# Minibinder design against NADH-quinone oxidoreductase subunit C

The target was bacterial NADH-quinone oxidoreductase subunit C.

Target sequence: MGLEEIKQRFKKEFGDDKNILLWSERGYDYASVARDKIFNAVKILKDNFAFDMLMDLFCVDYLNYSTPLPEGSRFEIMTHLYSTKTGARIFIKSYYPSQSPAADSLTPLYPAADWFEREVFDMYGVEFKKHPDLRRILMYEGFEGHPLRKDYDIKKRQPLAALIKKEKSVFEK

Starting binder sequence: MEEIKKDIFKTPNGISMSVLFKVKDVKSKEEIIKALKEALEYAKKLTGDDENYGLYMSYMLDPKQKLLLINIRIYDLKKQ

Backbone model:
Amino acid sequence: MGLEEIKQRFKKEFGDDKNILLWSERGYDYASVARDKIFNAVKILKDNFAFDMLMDLFCVDYLNYSTPLPEGSRFEIMTHLYSTKTGARIFIKSYYPSQSPAADSLTPLYPAADWFEREVFDMYGVEFKKHPDLRRILMYEGFEGHPLRKDYDIKKRQPLAALIKKEKSVFEK
Amino acid sequence: MEEIKKDIFKTPNGISMSVLFKVKDVKSKEEIIKALKEALEYAKKLTGDDENYGLYMSYMLDPKQKLLLINIRIYDLKKQ
Repeated sequence: MGLEEIKQRFKKEFGDDKNILLWSERGYDYASVARDKIFNAVKILKDNFAFDMLMDLFCVDYLNYSTPLPEGSRFEIMTHLYSTKTGARIFIKSYYPSQSPAADSLTPLYPAADWFEREVFDMYGVEFKKHPDLRRILMYEGFEGHPLRKDYDIKKRQPLAALIKKEKSVFEK
Repeated sequence: MEEIKKDIFKTPNGISMSVLFKVKDVKSKEEIIKALKEALEYAKKLTGDDENYGLYMSYMLDPKQKLLLINIRIYDLKKQ
């Protein structure tokens, strides 16, 4: 199954592609999907294109970076899907504003999304609607702010794991 | 164990790396530790001697498919 079939299926499902782009670059397939359509787009990829595995979900803060983004956007969430059946992979970009960034949780589709989304919430402050237990995973409870935001005040005196330069893993046992 | 897939995504904010292994025994701590060490060695090559990066590593097992997924985040710790 290839990128052209995905384009045709997305055109059928979403009617137009003004906020949906698909392309290939350096051997990788990419999609850019509006945040209100991302859950359904990912469900189609899982159910109809055999993308059975969520490999990664992470956030990029583009504050003060010159990369062109959709107007009003600050945060990019990259969703990396893989098919264990075909070996295909696709990287899906979605964009969120500086004020009250919120995404739909992918936990109904991939249990692995649980911890990735908590990491993004903890570090960047993106909310994930319908996440079953959205709470900090790396910083302690009561920590103020989101330390990987570009405008986080590193000079504010709080105990920070990042300032201590510690390696962290929730799977260290 | 066998490495199936490794993907590196570089951004202005850092590096995200995913490494997928097929494992023989999902209960083998030795196999899991070896995979983690291999993934970490690659991450060290990406950072070189720079001490200003934070590193996060996590793993997940799929016992049914005998898959081990390792994710590594390398972040710039300077906020200037």

All structures and binding effects described here were computed, and however plausible, they remain unmeasured predictions.

## S58R and R73E

Combining S58R with R73E sharply decreased predicted affinity and left no reliable pose. Binder Ser58 had made no steady contact, but Arg73 had formed salt bridges with target Asp56 and Glu119 and a hydrogen bond to the Leu57 backbone. Glutamate would probably be repelled by this acidic site, although the bulky Arg58 could also have contributed.

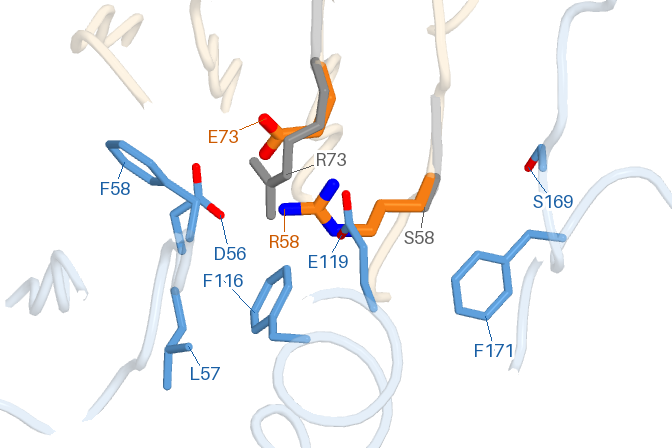
S58R and R73E, overlaid on the earlier pose near target Asp56, Leu57 and Glu119, with old side chains gray, new ones orange and target residues blue. Each close-up shows one of several predicted models, with close polar atoms joined by dashes; some don't hold up in repeat predictions, and the text doesn't count them.

## P12M and L20M

Predicted affinity fell steeply with P12M and L20M. In a binder loop, Met12 kept proline's contacts with target Val60, Tyr62 and Tyr65 and added Lys150, while neighboring Asn13 lost Val60. On the second strand, Met20 retained target Met53 and Tyr82 but lost Met55. Either a looser loop or poorer hydrophobic packing might explain the decrease.

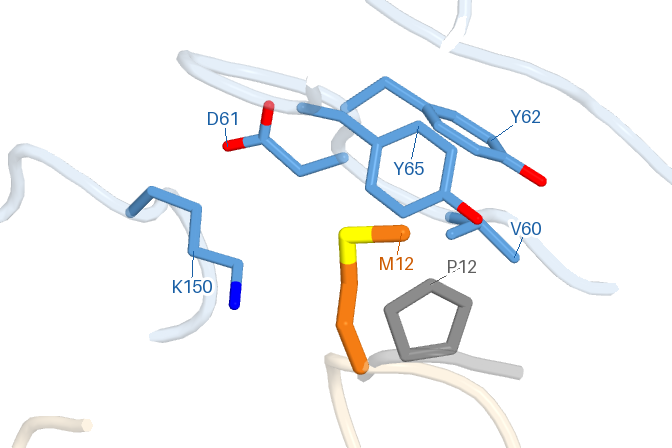
P12M beside target Val60, Tyr62, Tyr65 and Lys150.

## P12L and L55Q

The P12L and L55Q variant showed a large decrease in predicted affinity, and its placement on the target was uncertain. Binder Leu55 had lacked steady contacts, whereas Pro12 had rested against target Val60, Tyr62 and Tyr65. Proline restricts the backbone in a way that neither leucine nor methionine can, so it may have held the loop in shape.

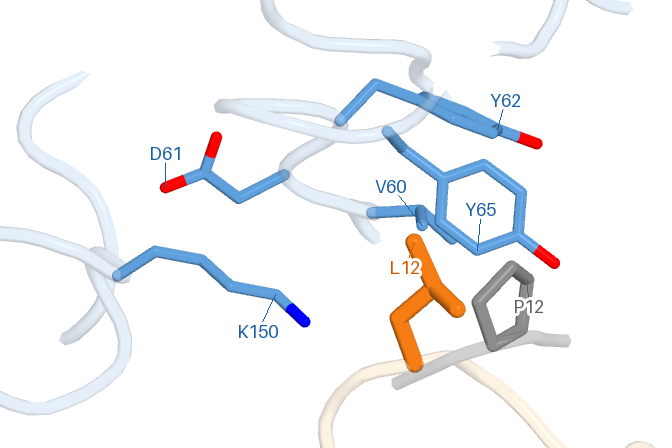
P12L near target Val60, Tyr62 and Tyr65.

## Y75E

On its own, Y75E greatly decreased predicted affinity, and no dependable pose emerged. Tyr75, on the binder's fourth strand, had lain against target Leu148. Glutamate probably sacrificed that hydrophobic contact while bringing negative charge close to target Glu119.

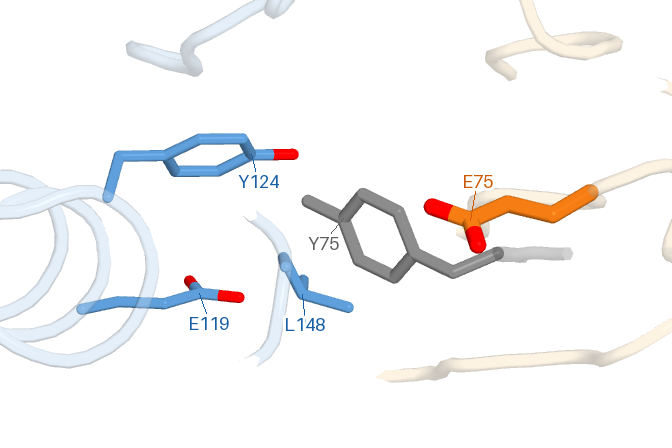
Y75E with target Glu119, Tyr124 and Leu148.

## M60L

M60L left predicted affinity essentially unchanged. Met60, on the binder's third strand, had packed against Ala112 and Phe116 in a target helix, whereas leucine only grazed Ala112. The reduced contact carried no clear cost, suggesting some tolerance here. The starting design remained the current lead.

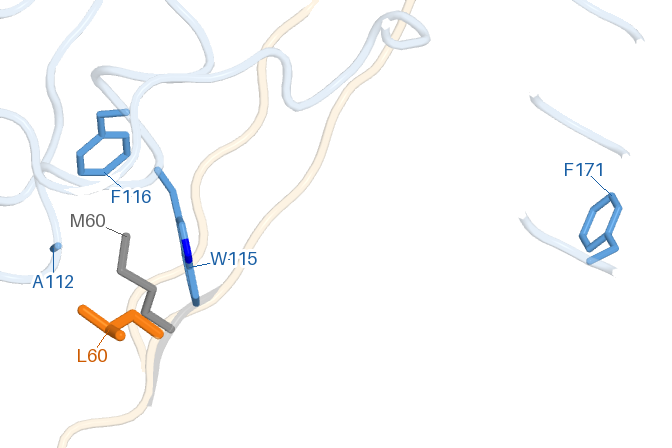
M60L facing target Ala112, Trp115 and Phe116.

## K5Y

Predicted affinity held steady with K5Y. Lys5, on the binder's first strand, had touched target Tyr82 and sat near the like charge of Arg89. Tyrosine packed against both and hydrogen-bonded to the target's Gly87 backbone. Losses elsewhere, including binder Asp7 with target His80 and binder Leu20 with target Met53, may have offset these gains. The mutation was not kept.

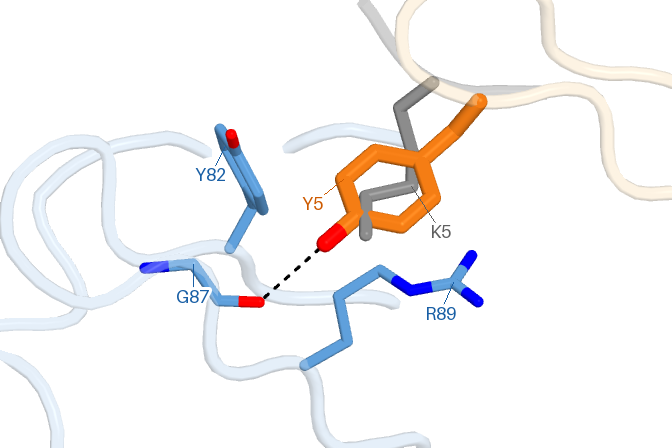
K5Y beside target Tyr82, Gly87 and Arg89.

## L20V and K79Y

Together, L20V and K79Y decreased predicted affinity. The shorter binder Val20 still contacted target Met53 and Met55 but no longer reached Tyr82. Near the binder's C-terminus, Lys79 had leaned on target Tyr152, while Tyr79 merely brushed Lys150. Both positions lost packing, so either could have been responsible.

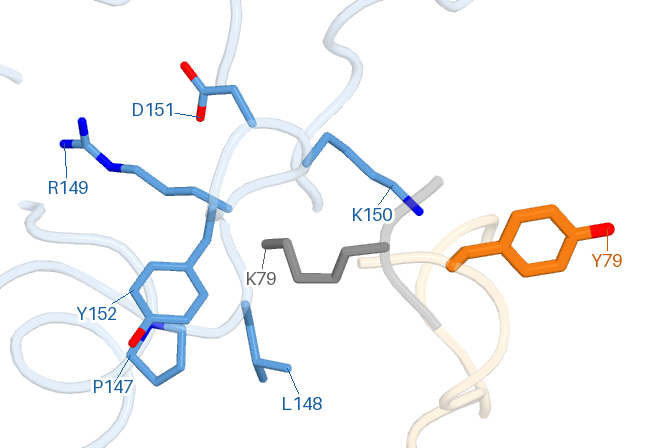
K79Y near target Lys150 and Tyr152.

## S18T and L20R

A large drop in predicted affinity followed S18T and L20R. On the binder's second strand, Thr18 touched target Asp56 without serine's hydrogen bond, which Ser16 now supplied. Binder Arg20 hydrogen-bonded to the backbone of target Leu54 and Met55 but lost Tyr82, and binder Gln65 lost its bond to target Thr84. Placing a charge against target Met53 and Met55 may have cost more than the new bonds returned.

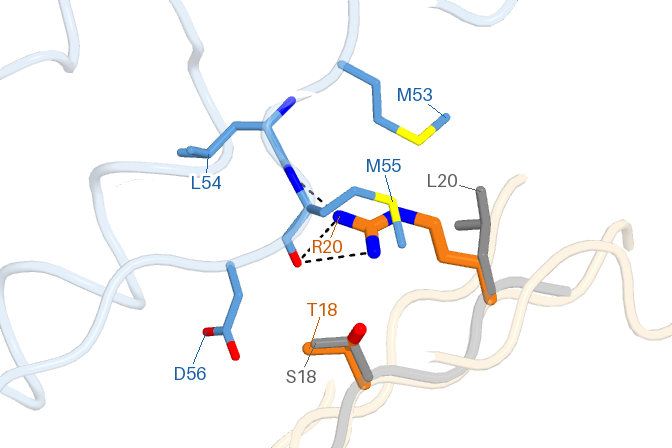
S18T and L20R near target Met53, Leu54, Met55 and Asp56, with the old binder overlaid on the new pose.

## S16V

S16V increased predicted affinity, and this variant became the current lead. Both serine and valine contacted target Phe58, but valine offers the ring a nonpolar surface and favors strand structure, which may explain the gain. Binder Asn71 also acquired a hydrogen bond to target Asp56, while Arg73 lost its bond to the target's Leu57 backbone.

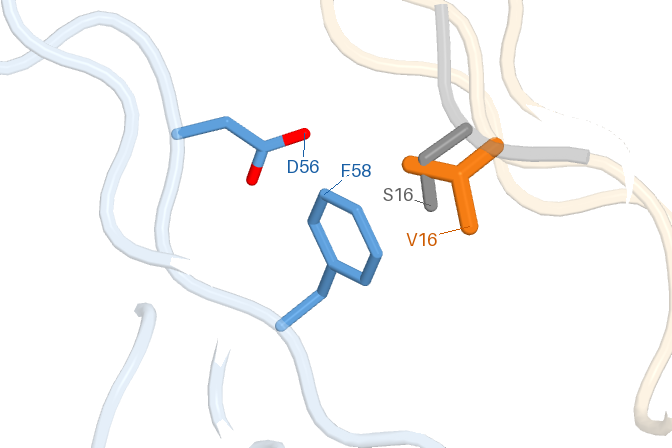
S16V beside target Asp56 and Phe58.

## K27N, Q65R and L69A

Predicted affinity increased when K27N, Q65R and L69A were added, and all were carried forward. In a binder loop, Gln65 had hydrogen-bonded to target Thr84; arginine stayed against Thr84 and formed a salt bridge with Asp52. Binder Ala69 kept target Met55 but lost Met53, and position 27 made no steady contact before or after. The salt bridge was a plausible cause, though it was never tested alone.

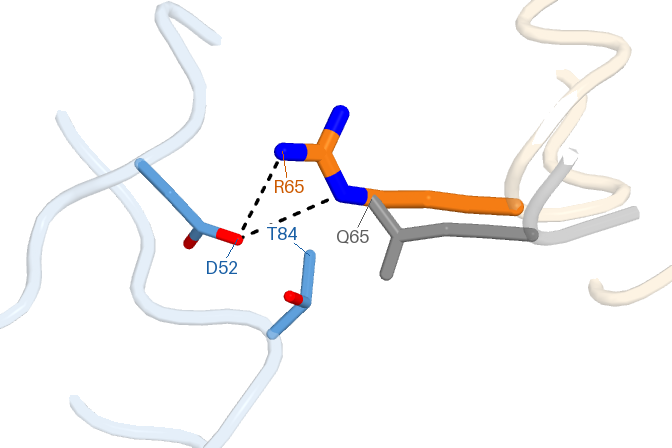
Q65R with target Asp52 and Thr84.

## V16I and S18R

With V16I and S18R, predicted affinity decreased steeply and the complex could not be modelled with confidence. In the current lead, binder Val16 contacted target Phe58, and Ser18 lay against target Met55. Both replacements were larger, arginine especially, and may have crowded the second strand away from the target.

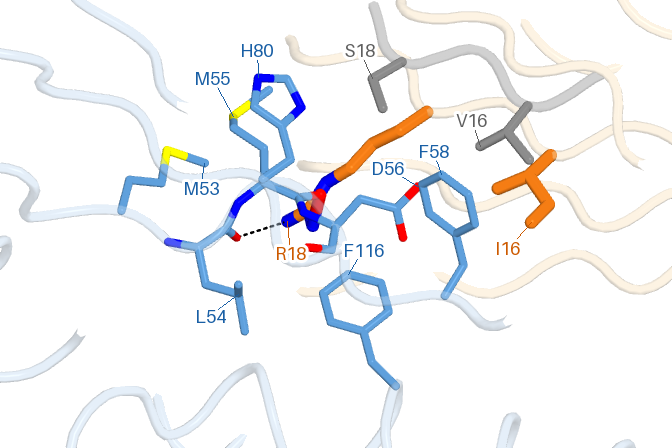
V16I and S18R near target Met55, Asp56 and Phe58.

## F9I and I33K

The pair F9I and I33K increased predicted affinity and joined the current lead. Binder Phe9 had by then been packing against target Phe58 and Phe91, while isoleucine contacted Tyr28 and Phe91. The backbone of binder Ile8 gained a hydrogen bond to target Tyr28, so the first strand may have settled more favorably. Position 33, in the binder's helix, had no steady target contact, but an indirect contribution remained possible.

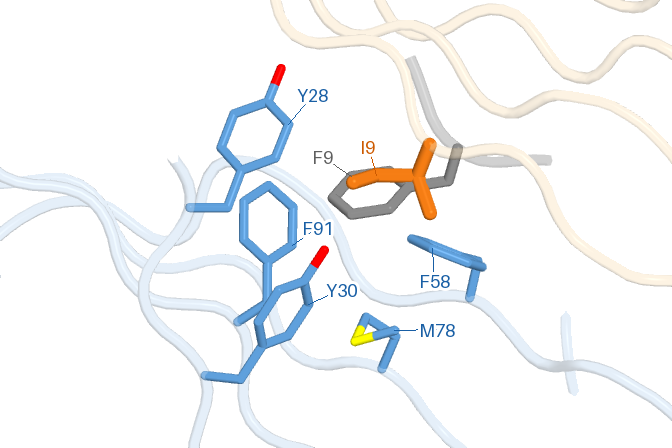
F9I among target Tyr28, Phe58 and Phe91.

## K5A and L55Y

Introducing K5A and L55Y increased predicted affinity, and both were retained. Binder Ala5 kept only target Tyr82, giving up lysine's contacts with Met55, His80 and Arg89, but it removed the positive charge beside Arg89. Binder Asp7 took over hydrogen bonding to target His80. Binder Tyr55 only skimmed target Lys166 and Glu167, where leucine had made no steady contact. Charge relief may have helped, although K5Y had removed the same charge without a net gain.

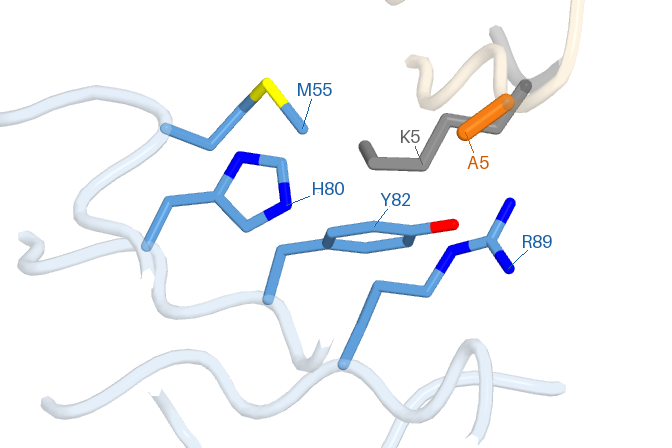
K5A near target Met55, His80, Tyr82 and Arg89.

## Y55Q and P63Q

Y55Q with P63Q made little difference to predicted affinity, and neither was adopted. Binder Gln55 traded faint contacts with target Lys166 and Glu167 for equally faint ones with Leu163 and Ser169. Loop position 63 still had no steady partner. This tolerance at position 55 hinted that P12L and K5A had mattered more in their earlier pairings, though the backgrounds differed.

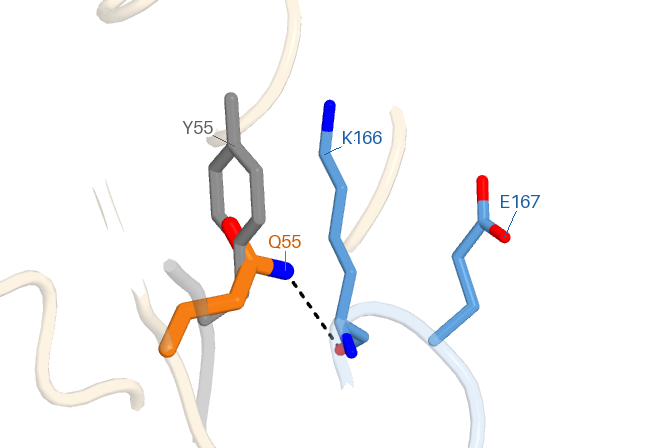
Y55Q beside target Lys166 and Glu167.

## A5E, D7E and R65E

The variant carrying A5E, D7E and R65E showed a large decrease in predicted affinity. Binder Glu5 and Glu7 both formed salt bridges with target Arg89, but Glu5 lost Tyr82, Glu7 lost His80, and binder Ile8 lost its bond to target Tyr28. Binder Glu65 gave up the salt bridge to target Asp52 and the hydrogen bond to Thr84. Charge reversal there and a displaced first strand could each have outweighed the added attraction.

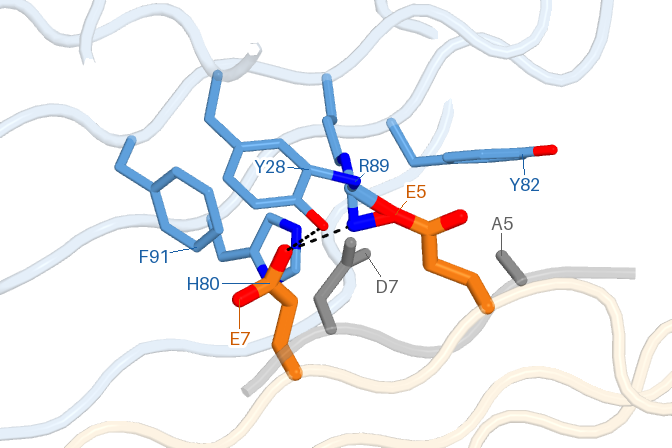
A5E and D7E with target Tyr28, His80, Tyr82 and Arg89.

## The final design

The best design was the variant completed by K5A and L55Y, which also carried F9I, S16V, K27N, I33K, Q65R and L69A. Its predicted affinity was far higher than that of the starting design, and its interface was modelled with confidence.

Final binder sequence: MEEIAKDIIKTPNGIVMSVLFKVKDVNSKEEIKKALKEALEYAKKLTGDDENYGYYMSYMLDPKRKLLAINIRIYDLKKQ

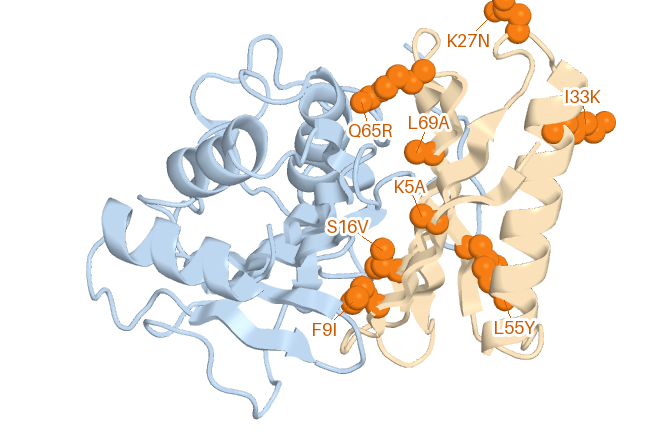
The final complex, with the target pale blue, the binder pale orange and side chains that differ from the start as orange spheres.

## What this target wants from a binder

The predictions favored compact nonpolar side chains against the target's strands: binder Val16 on Phe58, Ile9 on Tyr28 and Phe91, and Leu20 across Met53, Met55 and Tyr82. Binder Pro12 suited the patch of target Val60, Tyr62 and Tyr65, and aromatic Tyr75 suited target Leu148. The clearest evidence came from positions 16 and 75, which were mutated alone.

Favored designs also paired opposite charges, with binder Arg73 at target Asp56 and Glu119, binder Arg65 at target Asp52, and binder Asp7 at target Arg89. They kept small residues at binder positions 5 and 18, although position 5 also accepted tyrosine, and positions 55 and 60 tolerated some change.

The predictions argued against glutamate at binder position 75 and, on evidence from combined mutations, against acids at 65 or 73, replacing Pro12 or Leu20, and enlarging Ser18. An added hydrogen bond or salt bridge did not reliably increase predicted affinity when existing contacts were lost.